The target was an antitoxin SocA-like Panacea domain-containing protein from Moraxellaceae, possibly represented here by a single domain. Its site was a largely helical surface next to the C-terminal tail, and the binder was a 69-residue minibinder.

Target sequence: MKLELIIIYFCKYYPYTNELSNSRLTKLVYLADWFSCLLKGKQMSEILWLFNHYGPYVNDVLEEVNKSNYLDVEMDFNFYGSPKYVIKLINENNIFSEEVISQDDKRILDFVISKTKTMHYNSFIDYVYSTYPVSSSQRYNNLNLIDLAQEYKSNSSYI

Starting binder sequence: MSKSEEEKLRKIAKKIAKRLREYKKKVGNDPKGNKRYLNYRSSAIEEAVILLGGDDDLYATLRSFVLSQ

Computed backbone of the complex, before any changes:
Amino acid sequence: MKLELIIIYFCKYYPYTNELSNSRLTKLVYLADWFSCLLKGKQMSEILWLFNHYGPYVNDVLEEVNKSNYLDVEMDFNFYGSPKYVIKLINENNIFSEEVISQDDKRILDFVISKTKTMHYNSFIDYVYSTYPVSSSQRYNNLNLIDLAQEYKSNSSYI
Amino acid sequence: MSKSEEEKLRKIAKKIAKRLREYKKKVGNDPKGNKRYLNYRSSAIEEAVILLGGDDDLYATLRSFVLSQ
């Protein structure tokens, strides 16, 4: 599935759109890729994931937003009146038919939304850090999610 | 759900519960540690449900089995 479509799906169906910072969206895409590896043995996106002591991070989501005709970064304000930057869908007409998204991919994306939609920032970060690639990793720069899903499946402590 | 499927879920729940007991030793008993524990539990259950091709009903069932350990 194209990264642009994944981001559009989250922007369209995530119920708290004012929460969709680059950081949150990047981690939502990470969860989609990880769960896709668990279910289907392949990532949903083509992102080459990096891991540091701050967790999975890449610039791919922001770069995709900057070149998209359907996405933009908008300034909003938090409760204290300070600026925050969120990613928004700016052109919903003629974007895509949901018919081009497989039922498995829709199910994965909906499961990610359902599980994370009520998490405040700290809970969301803790949840992401609790996933197998992050919680079991040796703090390497590269995450091979396909290999890590195979490790998960072969580990008698997990399955 | 069949008895065979239930037995499989109970085995997975036992493995999750074992990992949770080990994780509990790492995070302490304060409110922050408890929150991390609950998030770890949720993640462990969700990863198993996704792997099994399950849904929210399977999540609820597996969670129930984990908590009964």
């Amino acid at each position: 599935m194209k990264l642009e479509l994944i981001i559009i799906y989250f922007c369209k169906y995530y119920p708290y759109t004012n929460e969709l910072s680059n950081s949150r969206l990047t981690k939502l895409v990470y969860l989609a890729d990880w769960f896709s590896c668990l279910l289907k043995g392949k990532q949903m996106s083509e992102i080459l994931w990096l891991f540091n002591h701050y967790g999975p991070y890449v610039n791919d989501v922001l770069e995709e937003v900057n070149k998209s005709n359907y996405l933009d970064v908008e300034m909003d304000f938090n409760f204290y009146g300070s600026p925050k930057y969120v990613i928004k869908l700016i052109n919903e007409n003629n974007i895509f038919s949901e018919e081009v998204i497989s039922q498995d991919d829709k199910r994965i994306l909906d499961f990610v939304i359902s599980k994370t939609k009520t998490m405040h920032y700290n809970s969301f970060i803790d949840y992401v850090y609790s996933t197998y690639p992050v919680s079991s990793s040796q703090r390497y720069n590269n995450l091979n999610l396909i290999d890590l899903a195979q490790e998960y499946k072969s580990n008698s402590s997990y399955i | 759900m069949s008895k065979s499927e239930e037995e499989k879920l109970r085995k997975i729940a036992k493995k999750i519960a074992k990992r949770l007991r080990e994780y509990k030793k790492k995070v302490g008993n304060d409110p922050k540690g408890n929150k991390r524990y609950l998030n770890y539990r949720s993640s462990a259950i969700e990863e198993a449900v996704i792997l099994l091709g399950g849904d929210d009903d399977l999540y609820a069932t597996l969670r129930s089995f984990v908590l009964s350990q």

At the start, the binder's second helix lay across target Trp34, Phe35, Leu38, Phe111, Tyr127, Ser130 and Tyr152, while its first helix met the tail from Ser156 to Ile159. However plausible they look, all structures and binding effects here were computed, and none was measured.

## Design 1: position 19

Predicted affinity after changing binder arginine 19 to isoleucine stood far below that of the working design, initially the starting binder. Arg19, on the first helix, had hydrogen-bonded to the backbone of target Ser157 and rested against Tyr158. The variant could not be placed reliably, perhaps because short, nonpolar isoleucine could not replace that bond. Arginine stayed.

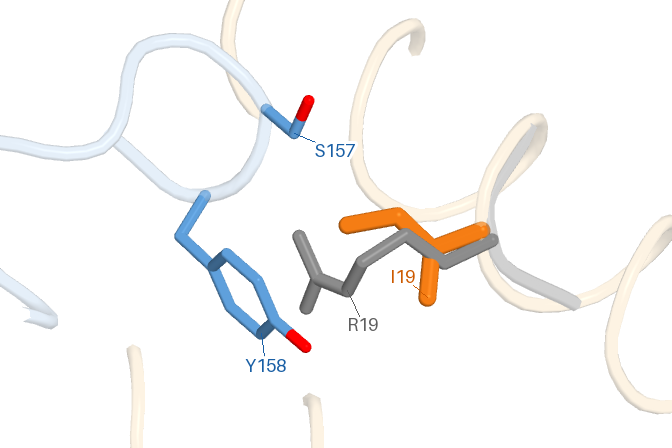
Arginine 19 to isoleucine, overlaid on the earlier pose, with the old side chain gray, the new one orange and target Ser157 and Tyr158 blue. Only one of the repeated predictions is pictured each time, with dashes for its possible hydrogen bonds; the text goes by what most predictions agree on, which may be fewer bonds.

## Design 2: positions 42, 47 and 50

This design changed serine 42 to aspartate, glutamate 47 to lysine and isoleucine 50 to alanine, all on the second helix, and predicted affinity decreased sharply. Glu47 had hydrogen-bonded to target Trp34 and the Tyr132 backbone, and Ile50 had nestled against target Phe35, Leu38 and Phe111. The binder adopted a different pose in which neither replacement kept a steady contact, although Asp42 bonded to target Asn122. Reversing a charge and shrinking a hydrophobic side chain could each have hurt. None was kept.

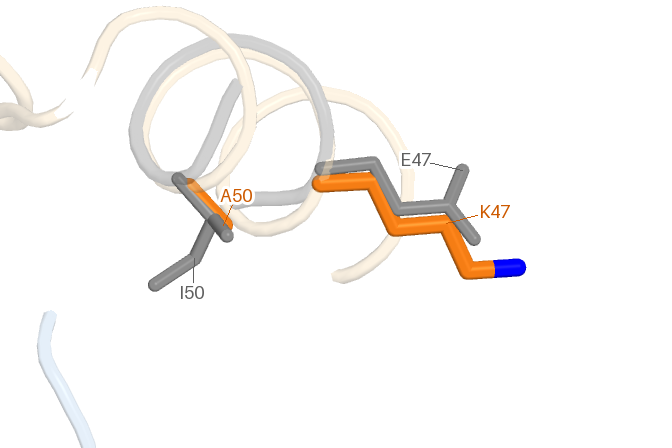
Glutamate 47 to lysine and isoleucine 50 to alanine, with the old binder overlaid on the new pose and no target residue near enough to draw.

## Design 3: positions 46, 50 and 53

Following substitution of glutamate 46 to methionine, isoleucine 50 to tyrosine and glycine 53 to tyrosine, modelled binding was greatly reduced. Glu46 had hydrogen-bonded to target Tyr127, Ile50 had occupied the hydrophobic patch, and the backbone of loop residue Gly53 had bonded to target Arg107. No dependable pose emerged. The rings may have crowded the site or strained the loop, but the effects were inseparable, and all were dropped.

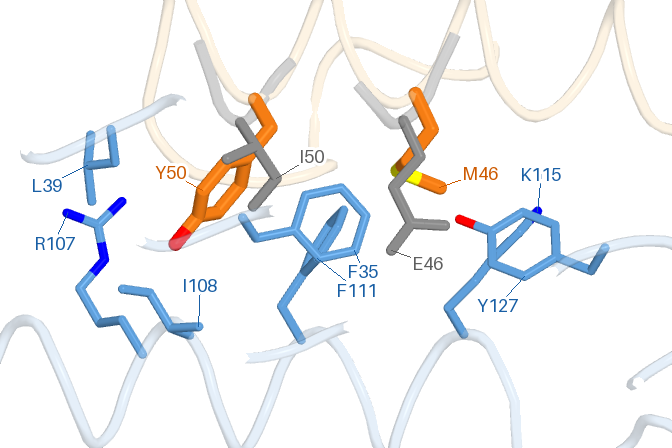
Isoleucine 50 to tyrosine and glutamate 46 to methionine, with target residues including Phe35, Arg107, Phe111 and Tyr127.

## Design 4: position 32

Comparing lysine 32 to arginine with the working design, the predicted advantage went to the variant. In a binder loop, Lys32 had made no lasting target contact. Arg32 reached target Asn122 and formed a salt bridge with Asp126, while binder Lys35 stopped leaning on target Ser123. Arginine's broad guanidinium group probably paired more readily with the carboxylate. This became the working design.

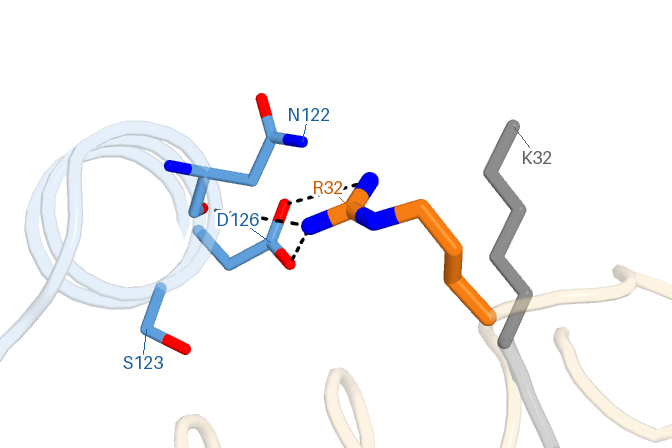
Lysine 32 to arginine, with target Asn122, Ser123 and Asp126.

## Design 5: position 23

Binder tyrosine 23 was changed to alanine, and the computed outcome was a decline in binding. Neither side chain at this first-helix position steadily touched the target. Elsewhere, binder Val49 met target Phe111, but the Arg32 salt bridge and a bond from the binder's Gly54 backbone to target Arg107 disappeared. The effect seemed indirect, and tyrosine was retained.

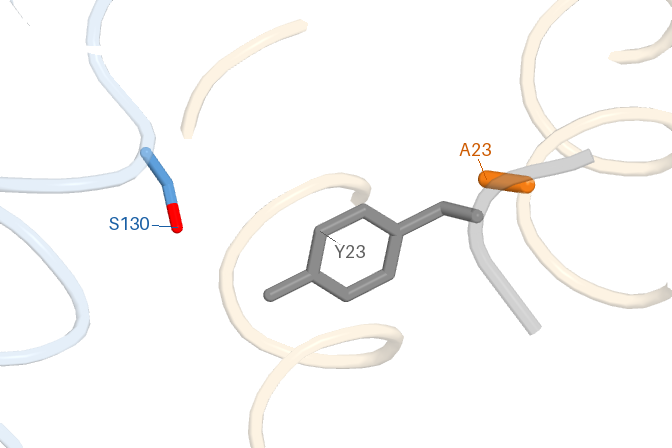
Tyrosine 23 to alanine, with target Ser130.

## Design 6: position 23

Expected affinity after changing tyrosine 23 to asparagine stood below that of the working design. Asn23 also lacked a steady target contact, and Val49 again met target Phe111, but the salt bridge survived. Contacts therefore did not explain the decline. Both smaller replacements may have removed support that the ring gave the binder's own fold, and tyrosine remained.

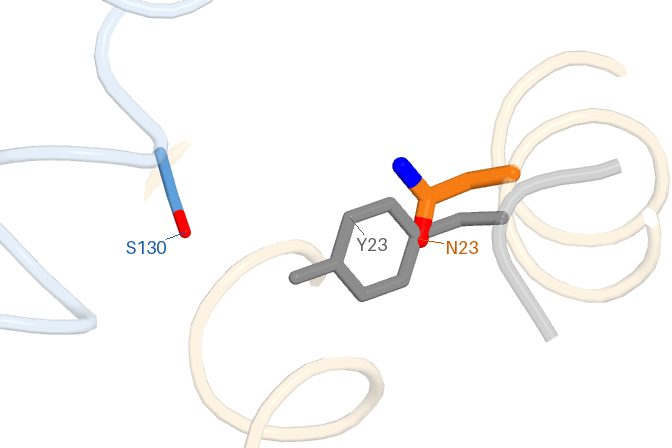
Tyrosine 23 to asparagine, with target Ser130.

## Design 7: position 15

With lysine 15 to leucine on the first helix, predicted affinity decreased greatly. Lys15 had hydrogen-bonded to the backbone of target Ser156 and Ile159. Leu15 instead lay against Ser157 and Tyr158, and binder Ile12 and Ile16 joined it at that ring, while Arg19 lost its hold on the tail. In this setting, the new hydrophobic contacts apparently did not compensate for the polar ones. The substitution was set aside.

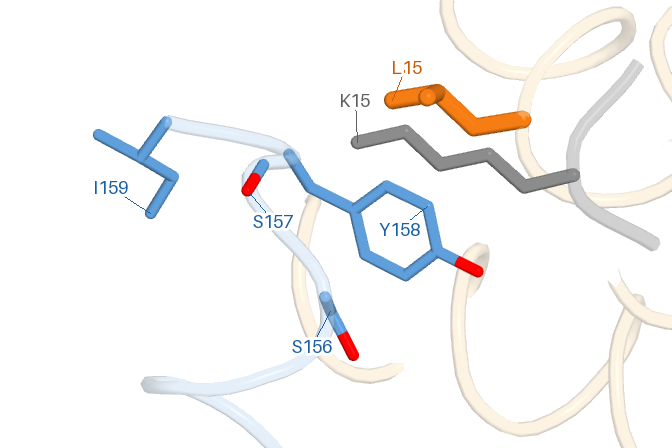
Lysine 15 to leucine, with target Ser156, Ser157, Tyr158 and Ile159.

## Design 8: position 44

Following alanine 44 to leucine, modelled binding was severely reduced. Ala44, on the second helix, had only grazed target Tyr152, and the variant yielded no credible pose. The light contact evidently did not imply a pocket to fill, and leucine may have been too bulky. Alanine stayed.

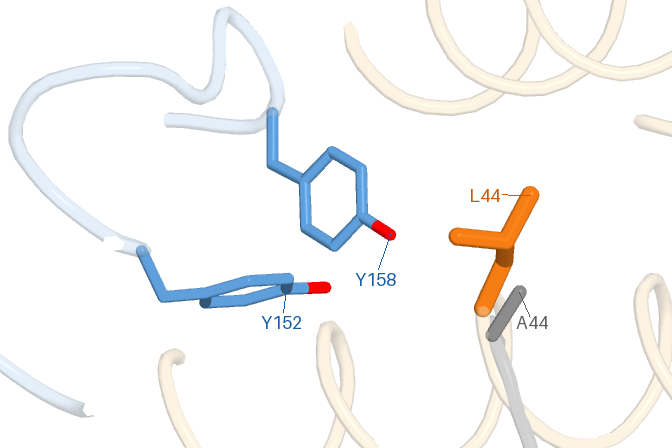
Alanine 44 to leucine, with target Tyr152 and Tyr158.

## Design 9: position 39

Asparagine 39 to alanine, set against the working design, gave the variant a large predicted advantage. Asn39 had touched target Ser123 and Asp126, whereas Ala39 touched only Asp126. The backbone of binder Tyr40 gained a hydrogen bond to target Ser130, though binder Asp56 lost a salt bridge to target Lys115. Small, helix-favoring alanine may have steadied the second helix and let it settle closer. This became the working design.

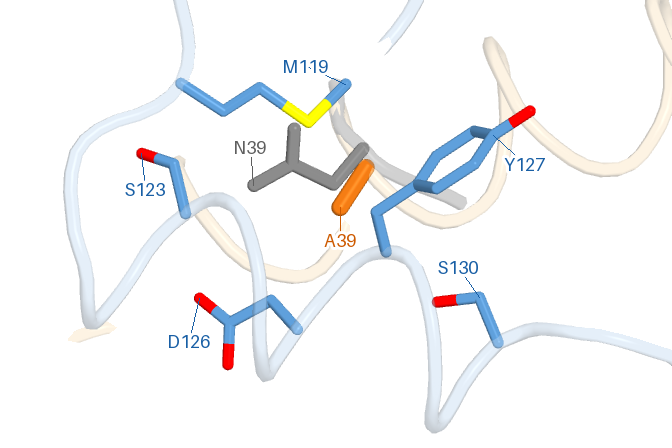
Asparagine 39 to alanine, with target residues including Ser123, Asp126 and Ser130.

## Design 10: position 8

Binder lysine 8 was changed to arginine, and the computed outcome was essentially no change in binding. Neither residue, early in the first helix, engaged the target consistently, and the charge was conserved. Binder Ile50 lost contact with target Leu38 at no evident cost. The working design kept lysine.

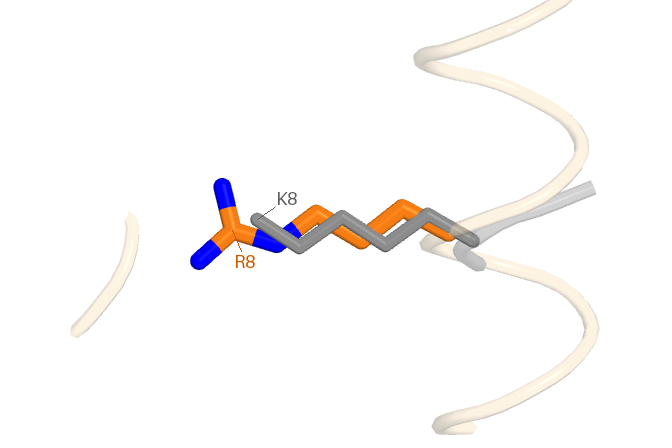
Lysine 8 to arginine, with no target residue near enough to draw.

## Design 11: position 43

Predicted affinity after changing serine 43 to glycine stood far below that of the working design. Ser43 had fitted against target Tyr127 and Ser130, which glycine merely brushed. The bond from Tyr40 to target Ser130 vanished, as did a salt bridge from binder Arg36 to target Asp126, although Glu46 gained contacts with target Phe111 and Tyr127. Glycine probably left a gap and loosened the second helix. Serine was retained.

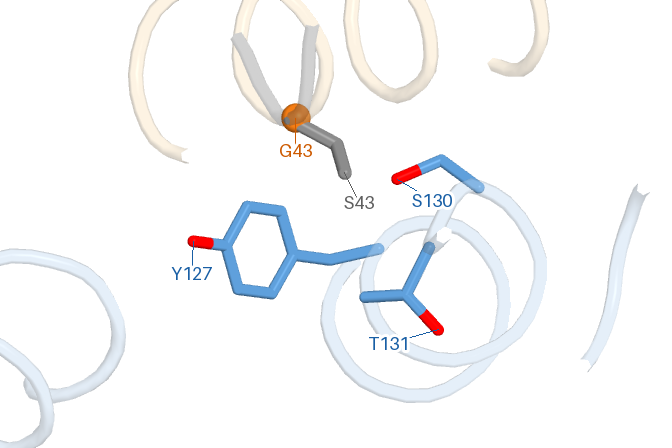
Serine 43 to glycine, with target Tyr127, Ser130 and Thr131.

## Design 12: positions 15, 32 and 40

This design combined lysine 15 to arginine, arginine 32 to lysine and tyrosine 40 to tryptophan, and expected affinity decreased steeply. Arg15 preserved the bonds to the tail's backbone, and Trp40 touched target Ser130 and Ser135 but lost the backbone bond to Ser130. Binder Ala39 and Ser43 bonded to that serine instead. Both Lys32 and Arg36 lacked the former salt bridges to target Asp126. Reversing design 4 plausibly contributed, though no substitution was isolated here, and none was kept.

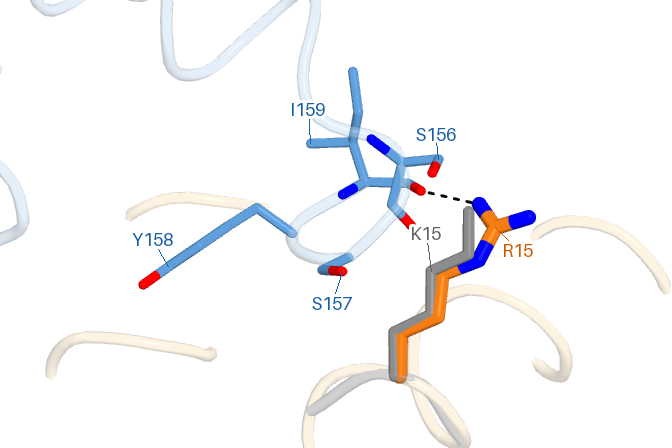
Lysine 15 to arginine, with target Ser156, Ser157, Tyr158 and Ile159.

## Design 13: positions 15, 46 and 47

Following lysine 15 to leucine, glutamate 46 to serine and glutamate 47 to aspartate, modelled binding was enhanced. Leu15 again gave up backbone bonds to gather with Ile12 and Ile16 at target Tyr158, but this time Arg19 found a hydrogen bond to target Tyr152. Glu46 had lain against target Phe35 and Lys115, whereas Ser46 touched Phe35 and Phe111 and bonded to Tyr127. Asp47 kept the bond to target Trp34 but lost the one to Tyr132.

Since Leu15 alone had fared badly in an earlier background, its effect seemed to depend on its surroundings. Shorter side chains may have seated the second helix better, but no single substitution could be credited. All three entered the working design.

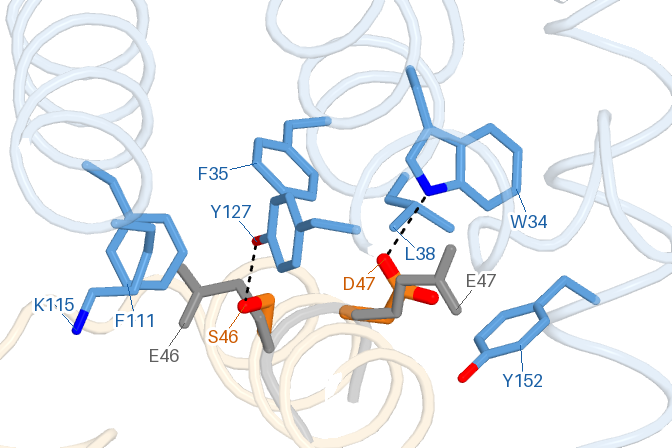
Glutamate 47 to aspartate and glutamate 46 to serine, with target residues including Trp34, Phe35, Phe111 and Tyr127.

## Design 14: position 47

Aspartate 47 to glutamate versus the working design was close to a tie in predicted binding. Glu47 kept the bond to target Trp34 and regained contact with Thr131 and the Tyr132 backbone, while binder Ser46 and Leu51 lost target Phe35 and Leu38, respectively. Either acid seemed adequate, suggesting that aspartate had not driven the previous gain. Asp47 stayed.

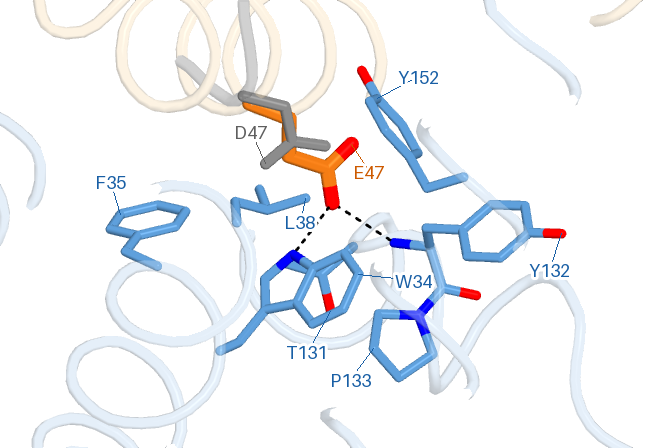
Aspartate 47 to glutamate, with target residues including Trp34, Thr131, Tyr132 and Tyr152.

## Design 15: position 48

Binder alanine 48 was changed to serine, with little or no change in computed binding. On the second helix, Ala48 had rested against target Tyr158, which the more polar serine scarcely reached. Binder Ile12, Leu15 and Ile16 also left that ring, but Arg19 met it and Leu15 found target Ile159. The tail seemed to allow comparable arrangements, and alanine was kept.

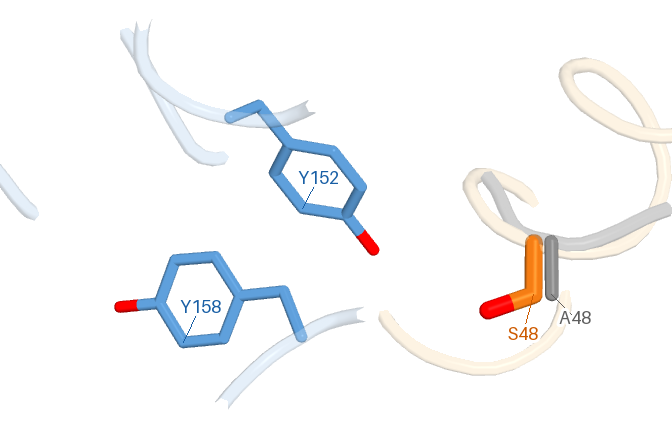
Alanine 48 to serine, with target Tyr152 and Tyr158.

## Design 16: position 40

Expected affinity after changing tyrosine 40 to phenylalanine stood about level with that of the working design. Both second-helix residues lay against target Ser130 and bonded to it through their backbone, so the hydroxyl appeared dispensable. Tyrosine remained.

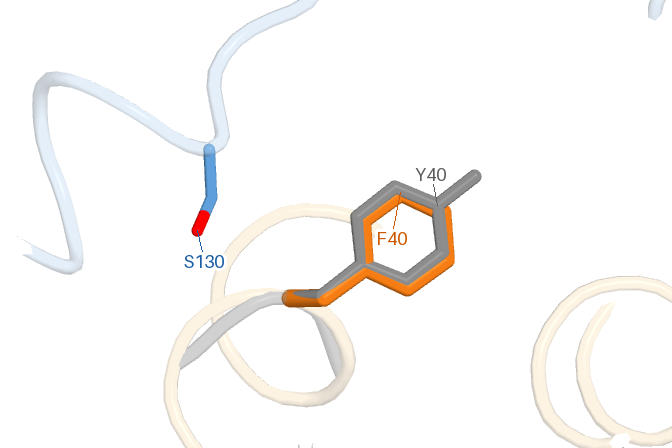
Tyrosine 40 to phenylalanine, with target Ser130.

## Design 17: positions 32, 46 and 56

With arginine 32 to phenylalanine, serine 46 to lysine and aspartate 56 to tryptophan, predicted affinity decreased drastically. Arg32 had paired with target Asp126, Ser46 had bonded to target Tyr127, and Asp56, on the third helix, had engaged target Ser114 and Lys115. The variant had no trustworthy pose. Aromatic rings could not reproduce the salt bridges, and lysine may have fitted poorly near target Lys115, but the causes could not be separated. None was adopted.

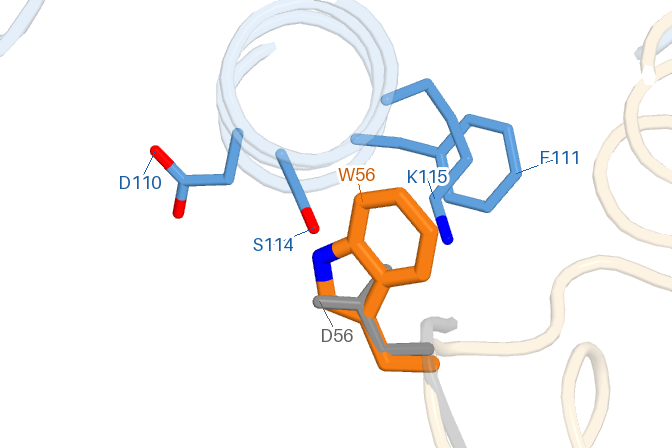
Aspartate 56 to tryptophan, overlaid on the earlier pose, with target Asp110, Phe111, Ser114 and Lys115.

## What the predictions favored

Design 13 was the best overall, carrying Leu15, Arg32, Ala39, Ser46 and Asp47. It had a confidently modelled interface and was predicted to bind far better than the starting binder.

Final binder sequence: MSKSEEEKLRKIAKLIAKRLREYKKKVGNDPRGNKRYLAYRSSAISDAVILLGGDDDLYATLRSFVLSQ

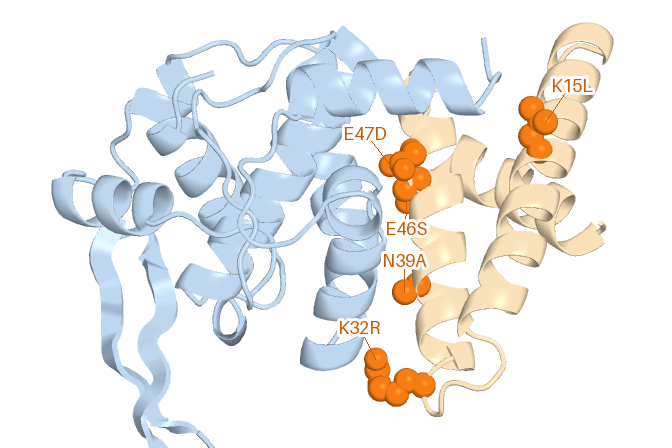
The final complex, with the target pale blue, the binder pale orange and side chains that differ from the start as orange spheres.

The predictions favored a second helix with compact residues at binder positions 39, 43 and 44, and an acid at 47 bonding to target Trp34. Binder Val49, Ile50, Leu51 and Tyr59 covered the hydrophobic surface formed by target Phe35, Leu38 and Phe111. Ser46 met target Tyr127, though its benefit was never isolated, and either tyrosine or phenylalanine served at binder position 40.

Around this center, the models favored binder Arg32 opposite target Asp126 and binder Arg19 near target Tyr152 and the tail, with Asp56 facing target Lys115 in the best design. Binder Leu15 joined a hydrophobic cluster at target Tyr158, but was favored only alongside other substitutions.

The predictions argued against isoleucine at binder position 19, glycine at 43, leucine at 44 and shrinking Tyr23, even though it lacked steady target contact. They also disfavored combinations that removed salt bridges, reversed the charge at 47 or greatly changed the size of Ile50.